# Mutating a nanobody against a glutaredoxin domain-containing protein

The starting design is a 122-residue nanobody that sets all three binding loops (CDR1, CDR2 and CDR3) against a glutaredoxin domain-containing protein from Clostridium botulinum.

Target sequence: MIKVIGKENCPKCYITKKRLTDNEINFQYIDFEKDLNEKEQNEYISIARKQGQMALPLLFKNNTLVKTEDIL

Starting design: QVQLQESGGGSVQAGGSLTLSCAASGYTFDTFRMGWFRQAPGKENEGVAAINLIIGVATYADSVKGRFTISRDNAKDTVYLRMNSLKPEDTAIYYCASYNGPDGKPSPNAYWGQGTQVTVSS

Predicted starting complex, target first:
């Protein structure tokens, strides 16, 4: 199952959810600000920076950060 | 169907140690946390420890920090709670849960085990 880390007021997050839904890809949405504590937020930021990603959403497949195009 | 099975409970003297296990069977594709809650007689259920299944970050209740450690077996759908320096106030039924949302605040769609008794005597 794909995990999508996003937030409210995030146009890219909305677009990503719509693309996954339109392609019938099952995913779980996790709210970066509401569902995660500070330690978790910092760890997600660290993982993203190592991969050159600077913005939400973050997508995980089998607990590995992936790009949207690699799933579609 | 997701099922959670706790094991490792029992009786120990104060200062002793126990390790609880929670084995998940079925696929927990709609939750990202696993953790432990406990309920002592006459008290409300409280969160003890939780682990984020995606990134491995662990969190603990203040009352158990430094004494308890939650961990996950990467090869199995199993989490462990290593409990050291046990005190009589740790006596409770310990429940494993798989859930969403903030640590310690299980969502309505949480999966729960049946519980395992831990008794710590003076």
């Amino acid at each position: 199952m794909i995990k999508v880390i996003g937030k409210e007021n995030c146009p890219k997050c909305y677009i990503t959810k719509k693309r996954l839904t339109d392609n019938e890809i099952n995913f779980q949405y996790i709210d970066f600000e509401k569902d995660l504590n500070e330690k978790e937020q910092n760890e997600y930021i660290s993982i993203a920076r190592k991969q050159g990603q600077m913005a939400l959403p973050l997508l995980f497949k089998n607990n590995t950060l992936v790009k949207t195009e690699d799933i579609l | 169907q997701v099922q959670l099975q706790e094991s490792g409970g029992g009786s120990v003297q104060a200062g002793g140690s126990l390790t609880l296990s929670c084995a998940a069977s079925g696929y927990t594709f709609d939750t990202f946390r696993m953790g432990w809650f406990r309920q002592a007689p006459g008290k409300e259920n409280e969160g003890v420890a939780a682990i984020n299944l995606i990134i491995g970050v662990a969190t603990y209740a203040d009352s158990v920090k430094g004494r308890f450690t939650i961990s996950r077996d990467n090869a199995k759908d199993t989490v462990y709670l290593r409990m050291n320096s046990l005190k009589p106030e740790d006596t409770a039924i310990y429940y494993c849960a798989s859930y969403n949302g903030p640590d310690g605040k299980p969502s309505p769609n949480a999966y729960w085990g049946q519980g395992t008794q831990v008794t710590v005597s003076s």

All structures and binding effects here are predicted by computation, not measured. Numbering is sequential along each chain and follows no antibody scheme.

The binder's Phe32, Ile54, Ile55 and Val57 lay nonpolar side chains across the target's strands and a neighbouring helix, while its Arg33 and Asn52 meet target Glu40. Each round mutates the template, the best design so far.

## Round 1: Ile55Thr and Pro102Leu

In CDR2, Ile55 rests on target Glu40, Glu43, Tyr44 and Ile47; in CDR3, Pro102 touches target Asp35. What happens with threonine and leucine in their places?

Result: The variant ranks far lower and has no reliable pose. The two mutations' effects cannot be separated here.

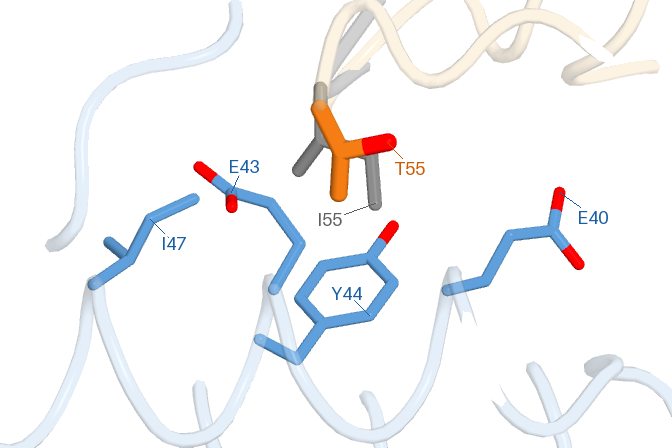
Ile55Thr, with the old side chain gray, the new one orange, and target Glu40, Glu43, Tyr44 and Ile47 blue. Here and below, any dashes link polar atoms that lie close in one sampled model; the description keeps to bonds found in a majority of the models.

## Round 2: Ile55Thr and Ala58Gly

The backbone of CDR2's Ala58 hydrogen-bonds to target Lys39. How does glycine fare here, paired with threonine at the helix-facing position 55?

Result: The pair is predicted to impair binding severely, leaving the placement uncertain. Less nonpolar surface and a looser loop could both contribute.

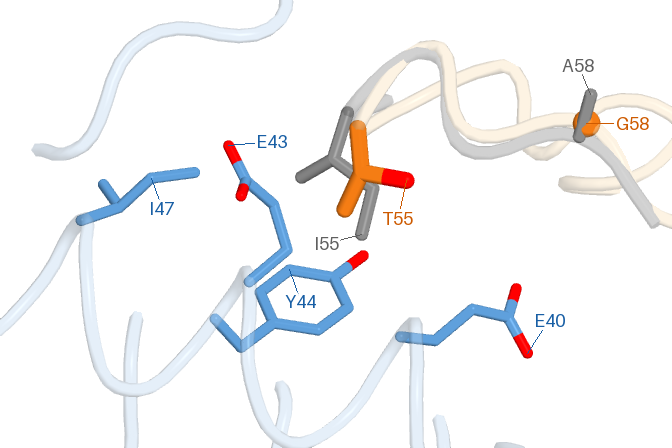
Ile55Thr and Ala58Gly on the earlier pose, near target Glu40 and Glu43.

## Round 3: Phe32Arg

Phe32 in CDR1 lies against target Ile30 and Leu36. What does arginine do there?

Result: It ranks far lower, and no dependable pose emerges. A charged group probably suits these two hydrocarbon side chains poorly.

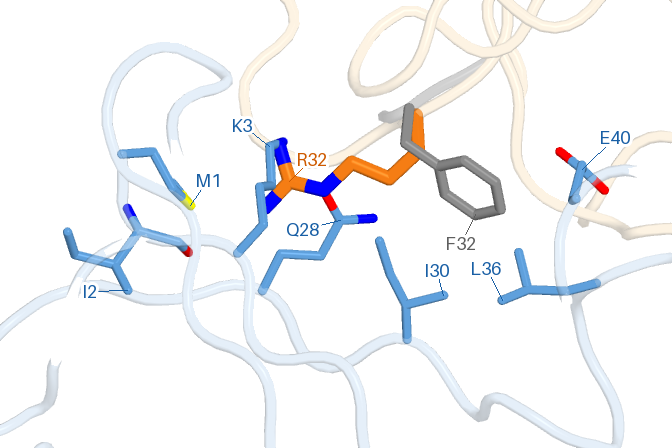
Phe32Arg on the earlier pose, beside target Ile30 and Leu36.

## Round 4: Arg33Tyr

CDR1's Arg33 forms a salt bridge with target Glu40 and a hydrogen bond to the backbone of target Asp35. How does tyrosine compare?

Result: Predicted binding is greatly impaired, with no clear docking position. Tyrosine lacks the charge for a salt bridge, a likely cause.

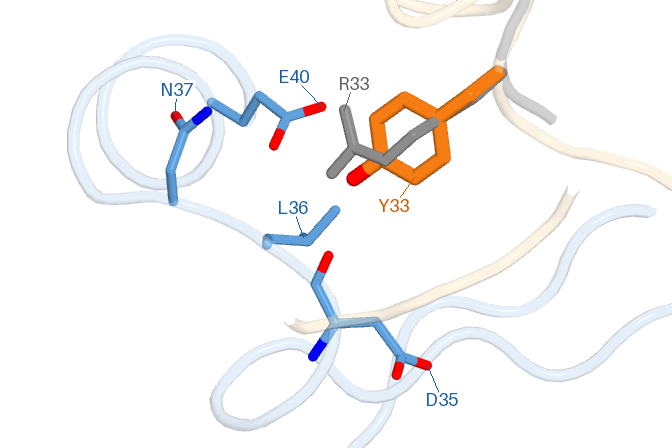
Arg33Tyr on the earlier pose, near target Asp35 and Glu40.

## Round 5: Pro102Lys

The binder's Pro102 leans on target Asp35. What follows when a flexible lysine replaces its ring?

Result: The variant ranks higher and becomes the template. Lys102 lies against target Leu36 and hydrogen-bonds to its backbone. Proline cannot donate a hydrogen bond, which may explain the gain.

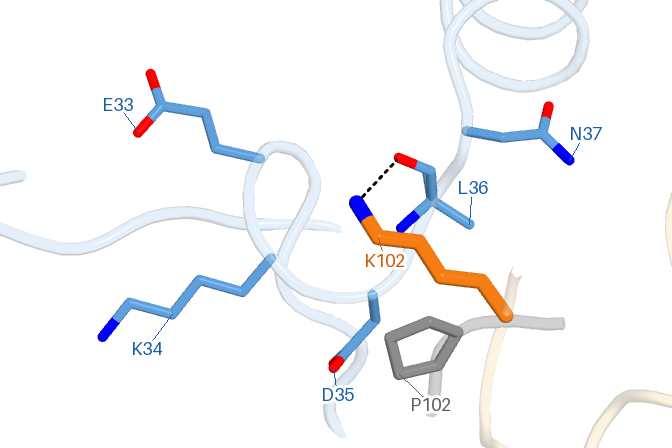
Pro102Lys beside target Lys34, Asp35 and Leu36.

## Round 6: Arg33Thr and Ile54Phe

Binder Arg33 links target Asp35 and Glu40, while CDR2's Ile54 now touches target Lys3, Tyr44 and Phe60. What if the first shrinks to threonine and the second grows to phenylalanine?

Result: The design ranks far lower and cannot be placed reliably. Losing the salt bridge may be enough, so phenylalanine's own effect is unknown.

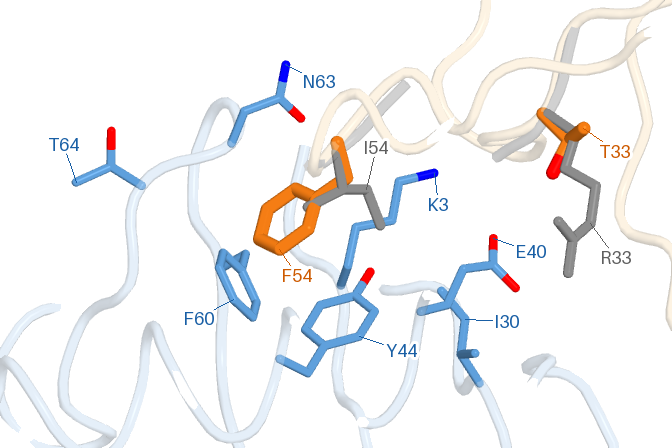
Ile54Phe and Arg33Thr on the earlier pose, with target Lys3, Glu40 and Phe60.

## Round 7: Ile55Glu

Binder Ile55 sits among target Glu40, Glu43, Tyr44 and Ile47. How does glutamate fare there?

Result: It is predicted to impair binding sharply, and the pose is unresolved. Trading nonpolar packing for a negative charge beside two glutamates is probably costly.

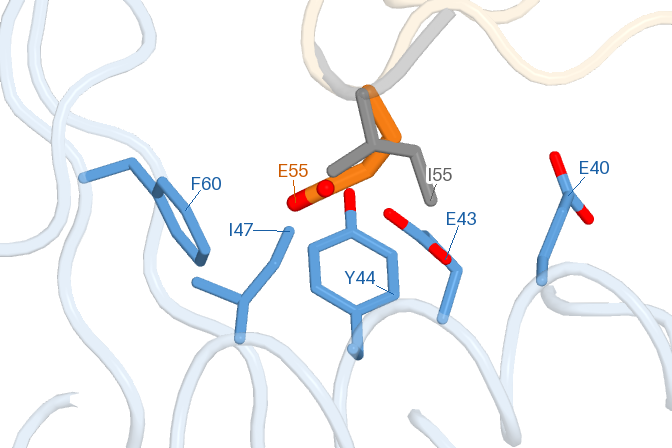
Ile55Glu on the earlier pose, facing target Glu40, Glu43 and Ile47.

## Round 8: Phe32Leu

Binder Phe32 covers target Ile30 and Leu36. What is the effect of leucine, another hydrophobic residue?

Result: The variant ranks far lower. Leu32 keeps both partners and adds target Asp35. Binder Ile54 reaches target Asn63 as binder Leu53 loses its hydrogen bond there, and binder Lys102 bonds to the backbone of target Glu33. These contacts do not explain so large a drop; the ring's size or flat shape may matter.

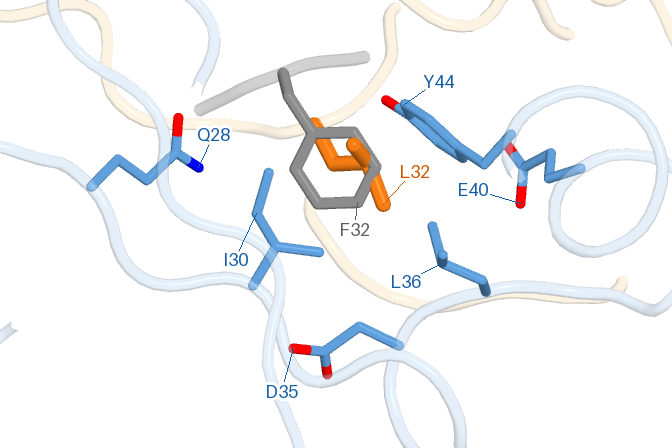
Phe32Leu with target Ile30, Asp35 and Leu36.

## Round 9: Leu53Phe and Ile55Thr

In CDR2, Leu53 hydrogen-bonds through its backbone to target Asn63, and Ile55 lies on the target helix. What do phenylalanine and threonine do together?

Result: They rank far lower, without a trustworthy pose. Added bulk at 53 might compound reduced packing at 55.

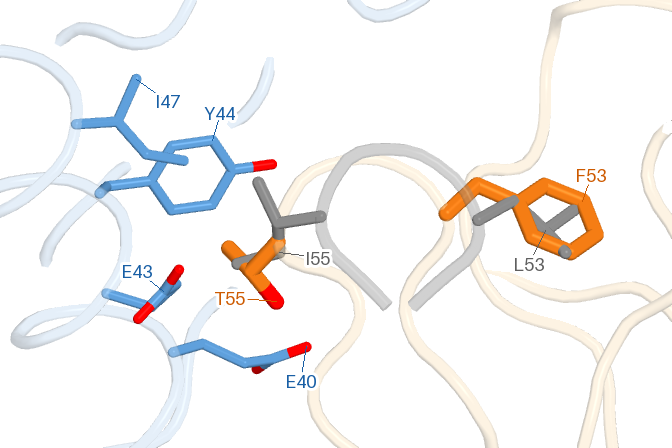
Ile55Thr and Leu53Phe on the earlier pose, with target Tyr44 and Ile47.

## Round 10: Phe32Gln and Asn52Ser

Binder Phe32 contacts target Ile30 and Leu36, and CDR2's Asn52 touches and hydrogen-bonds to target Glu40. How do glutamine and serine compare?

Result: Predicted binding is heavily impaired, and no convincing arrangement appears. Either the missing ring or serine's shorter reach could be responsible.

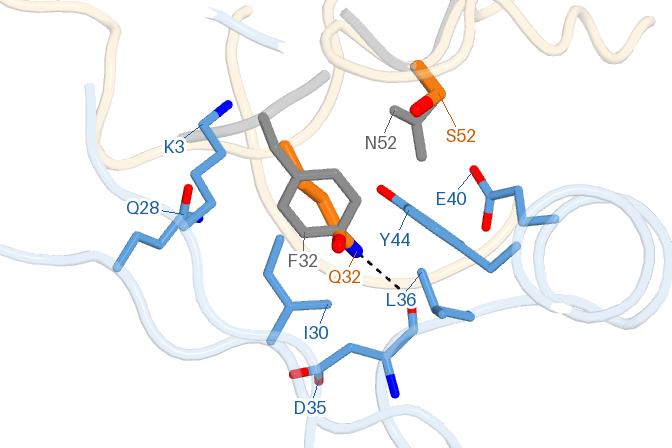
Phe32Gln and Asn52Ser near target Ile30, Leu36 and Glu40.

## Round 11: Arg33Thr and Asn52Tyr

The binder's Arg33 and Asn52 both engage target Glu40. What happens when they become threonine and tyrosine?

Result: This pair ranks far lower. The nanobody docks differently, with its Tyr52 on target Glu43 and Ile47 and its Thr33 lacking a consistent partner. The bonds to Glu40 may help set the original orientation.

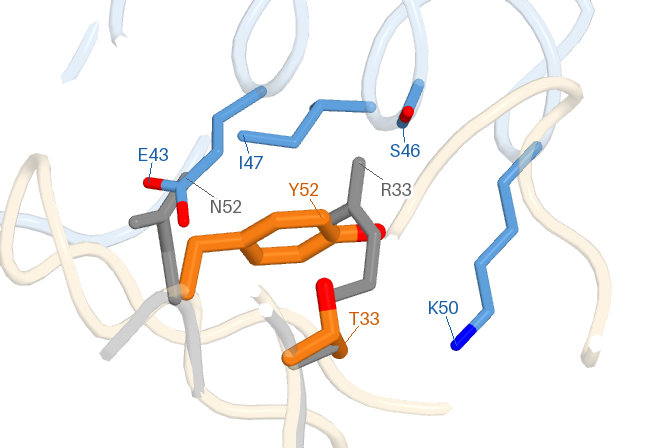
Asn52Tyr and Arg33Thr near target Glu43 and Ile47, with the old binder laid onto the new pose.

## Round 12: Ile55Tyr

Binder Ile55 meets the target helix from Glu40 to Ile47. What does an aromatic side chain do there?

Result: Tyrosine is predicted to impair binding greatly, with no well-defined pose. Its ring may be too bulky for this spot.

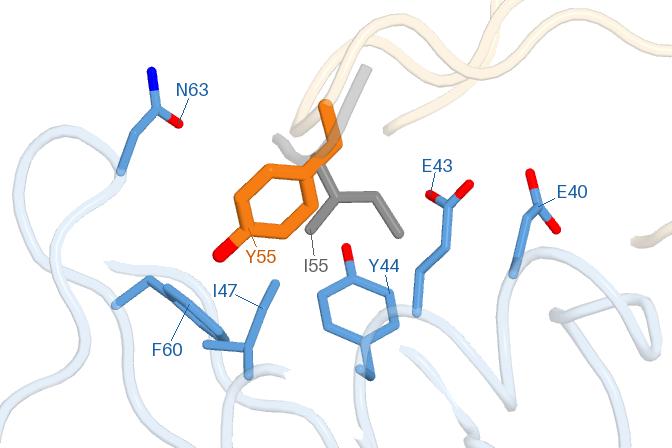
Ile55Tyr among target Glu40, Tyr44, Ile47 and Phe60.

## Round 13: Lys102Arg

Binder Lys102 touches target Leu36 and bonds to its backbone. How does arginine, also positive, compare?

Result: It ranks lower. Arg102 instead bonds to the backbones of target Glu33 and Lys34 and rests on Asp35. Binder Asp103 gains a hydrogen bond to target Asn37 but approaches target Glu40, and that like-charge pairing may outweigh the new bonds.

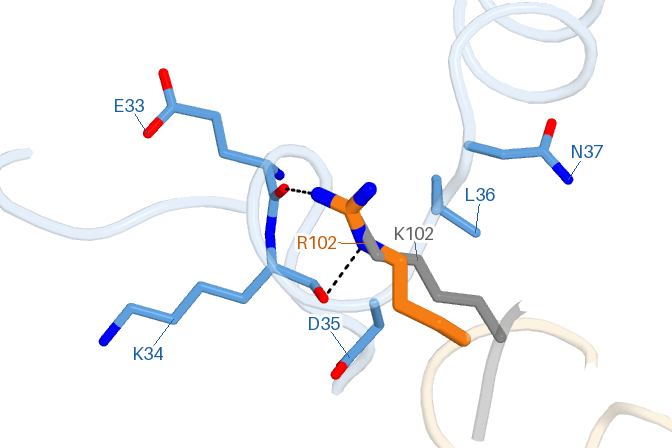
Lys102Arg beside target Glu33, Lys34, Asp35 and Leu36.

## Round 14: Ile55Thr

Binder Ile55 contacts target Glu40, Glu43, Tyr44 and Ile47. What does threonine do on its own?

Result: The mutation is predicted to impair binding. Thr55 keeps Glu43 and Tyr44 but loses Glu40 and Ile47, probably because it is smaller and more polar. Round 9 falls further from the same template, suggesting that Leu53Phe adds a cost there.

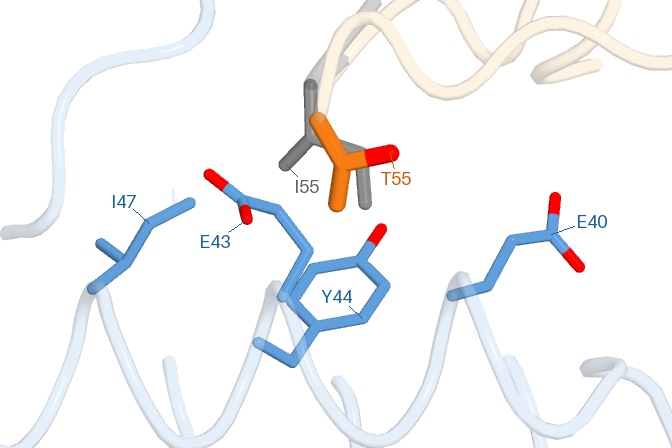
Ile55Thr against target Glu40, Glu43, Tyr44 and Ile47.

## Round 15: Asn52Lys

Binder Asn52 hydrogen-bonds to target Glu40. What follows when lysine faces that acid?

Result: The design ranks far lower, its placement unclear. Despite the complementary charge, lysine may be too long for a site already shared with binder Arg33.

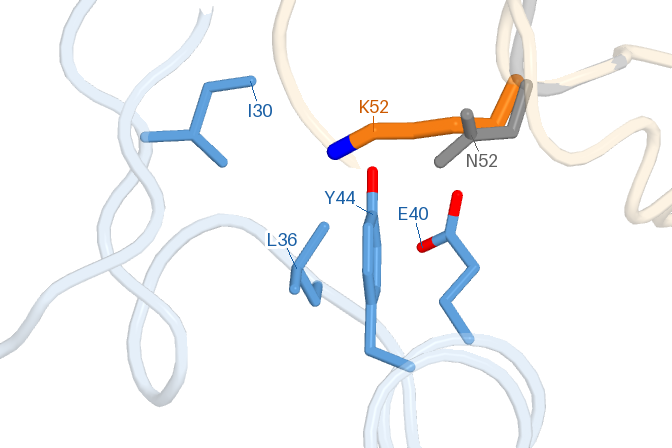
Asn52Lys on the earlier pose, near target Leu36, Glu40 and Tyr44.

## Round 16: Leu53Met and Ile54Leu

Binder Leu53 makes a backbone hydrogen bond to target Asn63, and binder Ile54 touches target Lys3, Tyr44 and Phe60. How do methionine and leucine fare?

Result: Together they rank higher and join Lys102 in the template. Met53 only grazes target Asn63, while Leu54 contacts target Lys3, Ile5, Phe60 and Asn63. Binder Ile55 trades target Glu43 and Tyr44 for Phe60, and binder Thr28 gains a backbone hydrogen bond to target Lys3. A closer fit to the strands is plausible, though neither mutation can be credited alone.

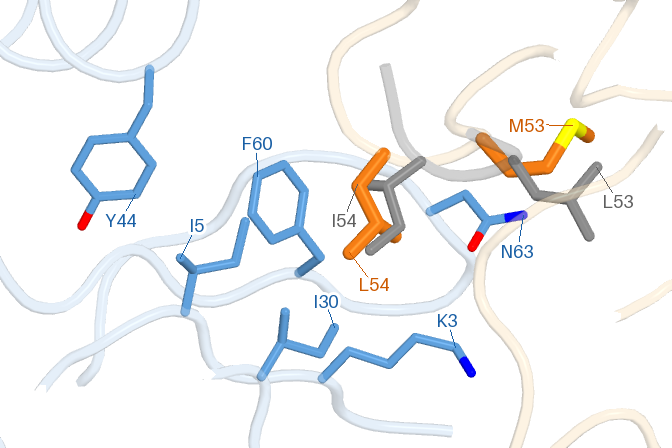
Ile54Leu and Leu53Met with target Lys3, Ile5, Phe60 and Asn63.

## Round 17: Arg33Asn and Asp103Ser

Binder Arg33 bonds to target Asp35 and Glu40, whereas CDR3's Asp103 just brushes target Asn37. What if both become neutral?

Result: The variant ranks far lower and yields no credible pose. The missing salt bridge is the likelier cause, although Asp103Ser is not tested alone.

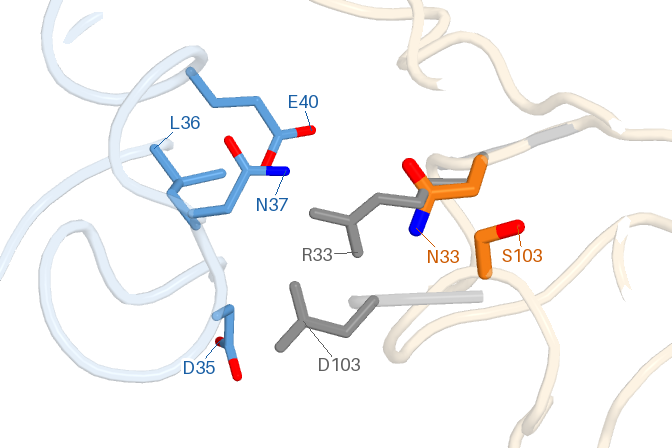
Arg33Asn and Asp103Ser on the earlier pose, near target Asp35, Asn37 and Glu40.

## Round 18: Arg33Leu

How does nonpolar leucine fare where binder Arg33 meets target Glu40 and the Asp35 backbone?

Result: It is predicted to impair binding severely, and the docking is uncertain. Leucine's side chain can make neither polar bond, which probably explains the loss.

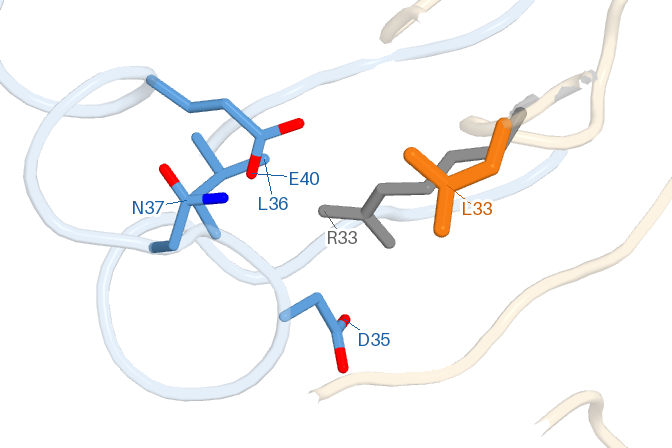
Arg33Leu on the earlier pose, beside target Asp35 and Glu40.

## Round 19: Phe32Ala

In this template, binder Phe32 rests on target Ile30. What happens with alanine?

Result: The variant ranks far lower and lacks a reliable pose. A methyl group probably leaves bare the surface that the ring covers.

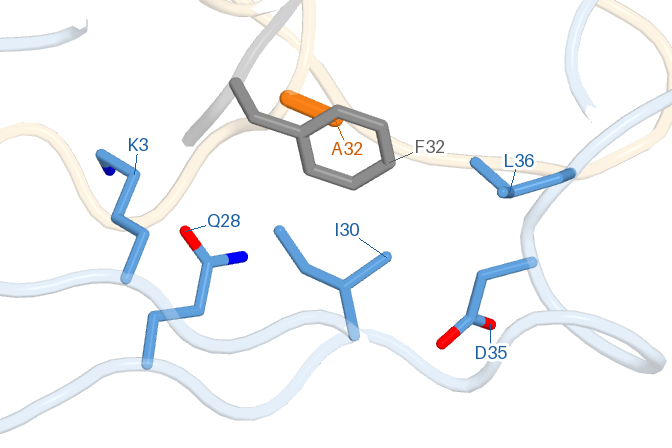
Phe32Ala on the earlier pose, near target Ile30 and Leu36.

## The final design

The best design comes from round 16 and carries Leu53Met, Ile54Leu and Pro102Lys. It ranks higher than the start, and its interface is predicted with moderate confidence.

Final sequence: QVQLQESGGGSVQAGGSLTLSCAASGYTFDTFRMGWFRQAPGKENEGVAAINMLIGVATYADSVKGRFTISRDNAKDTVYLRMNSLKPEDTAIYYCASYNGKDGKPSPNAYWGQGTQVTVSS

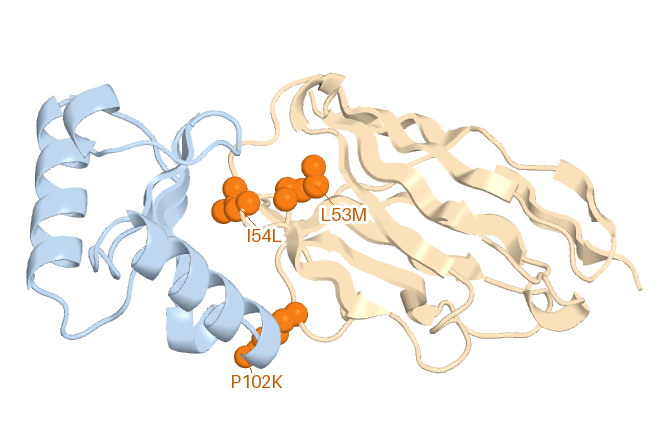
The final complex, target pale blue and binder pale orange, with side chains that differ from the start as orange spheres.

## What this target wants from a binder

Around target Glu40, the predictions favor binder Arg33 for a salt bridge and the compact Asn52 for a hydrogen bond. Over target Ile30, they favor the aromatic ring of binder Phe32, which even leucine does not replace.

In CDR2, they favor medium-sized nonpolar side chains: Leu54, alongside Met53, against target Lys3, Ile5 and Phe60, and Ile55 against target Glu40, Ile47 and Phe60. At binder position 102, lysine outranks proline and arginine. It bonds to the target backbone, at Lys34 in the final model and Leu36 earlier. Binder residues 27 to 31, Val57, Ala58 and Asn100 also make contacts, but only Ala58 is mutated, and never alone.

The predictions argue against removing the charge at binder position 33, giving up the ring at 32, enlarging 52, or putting a polar, acidic or bulky residue at 55.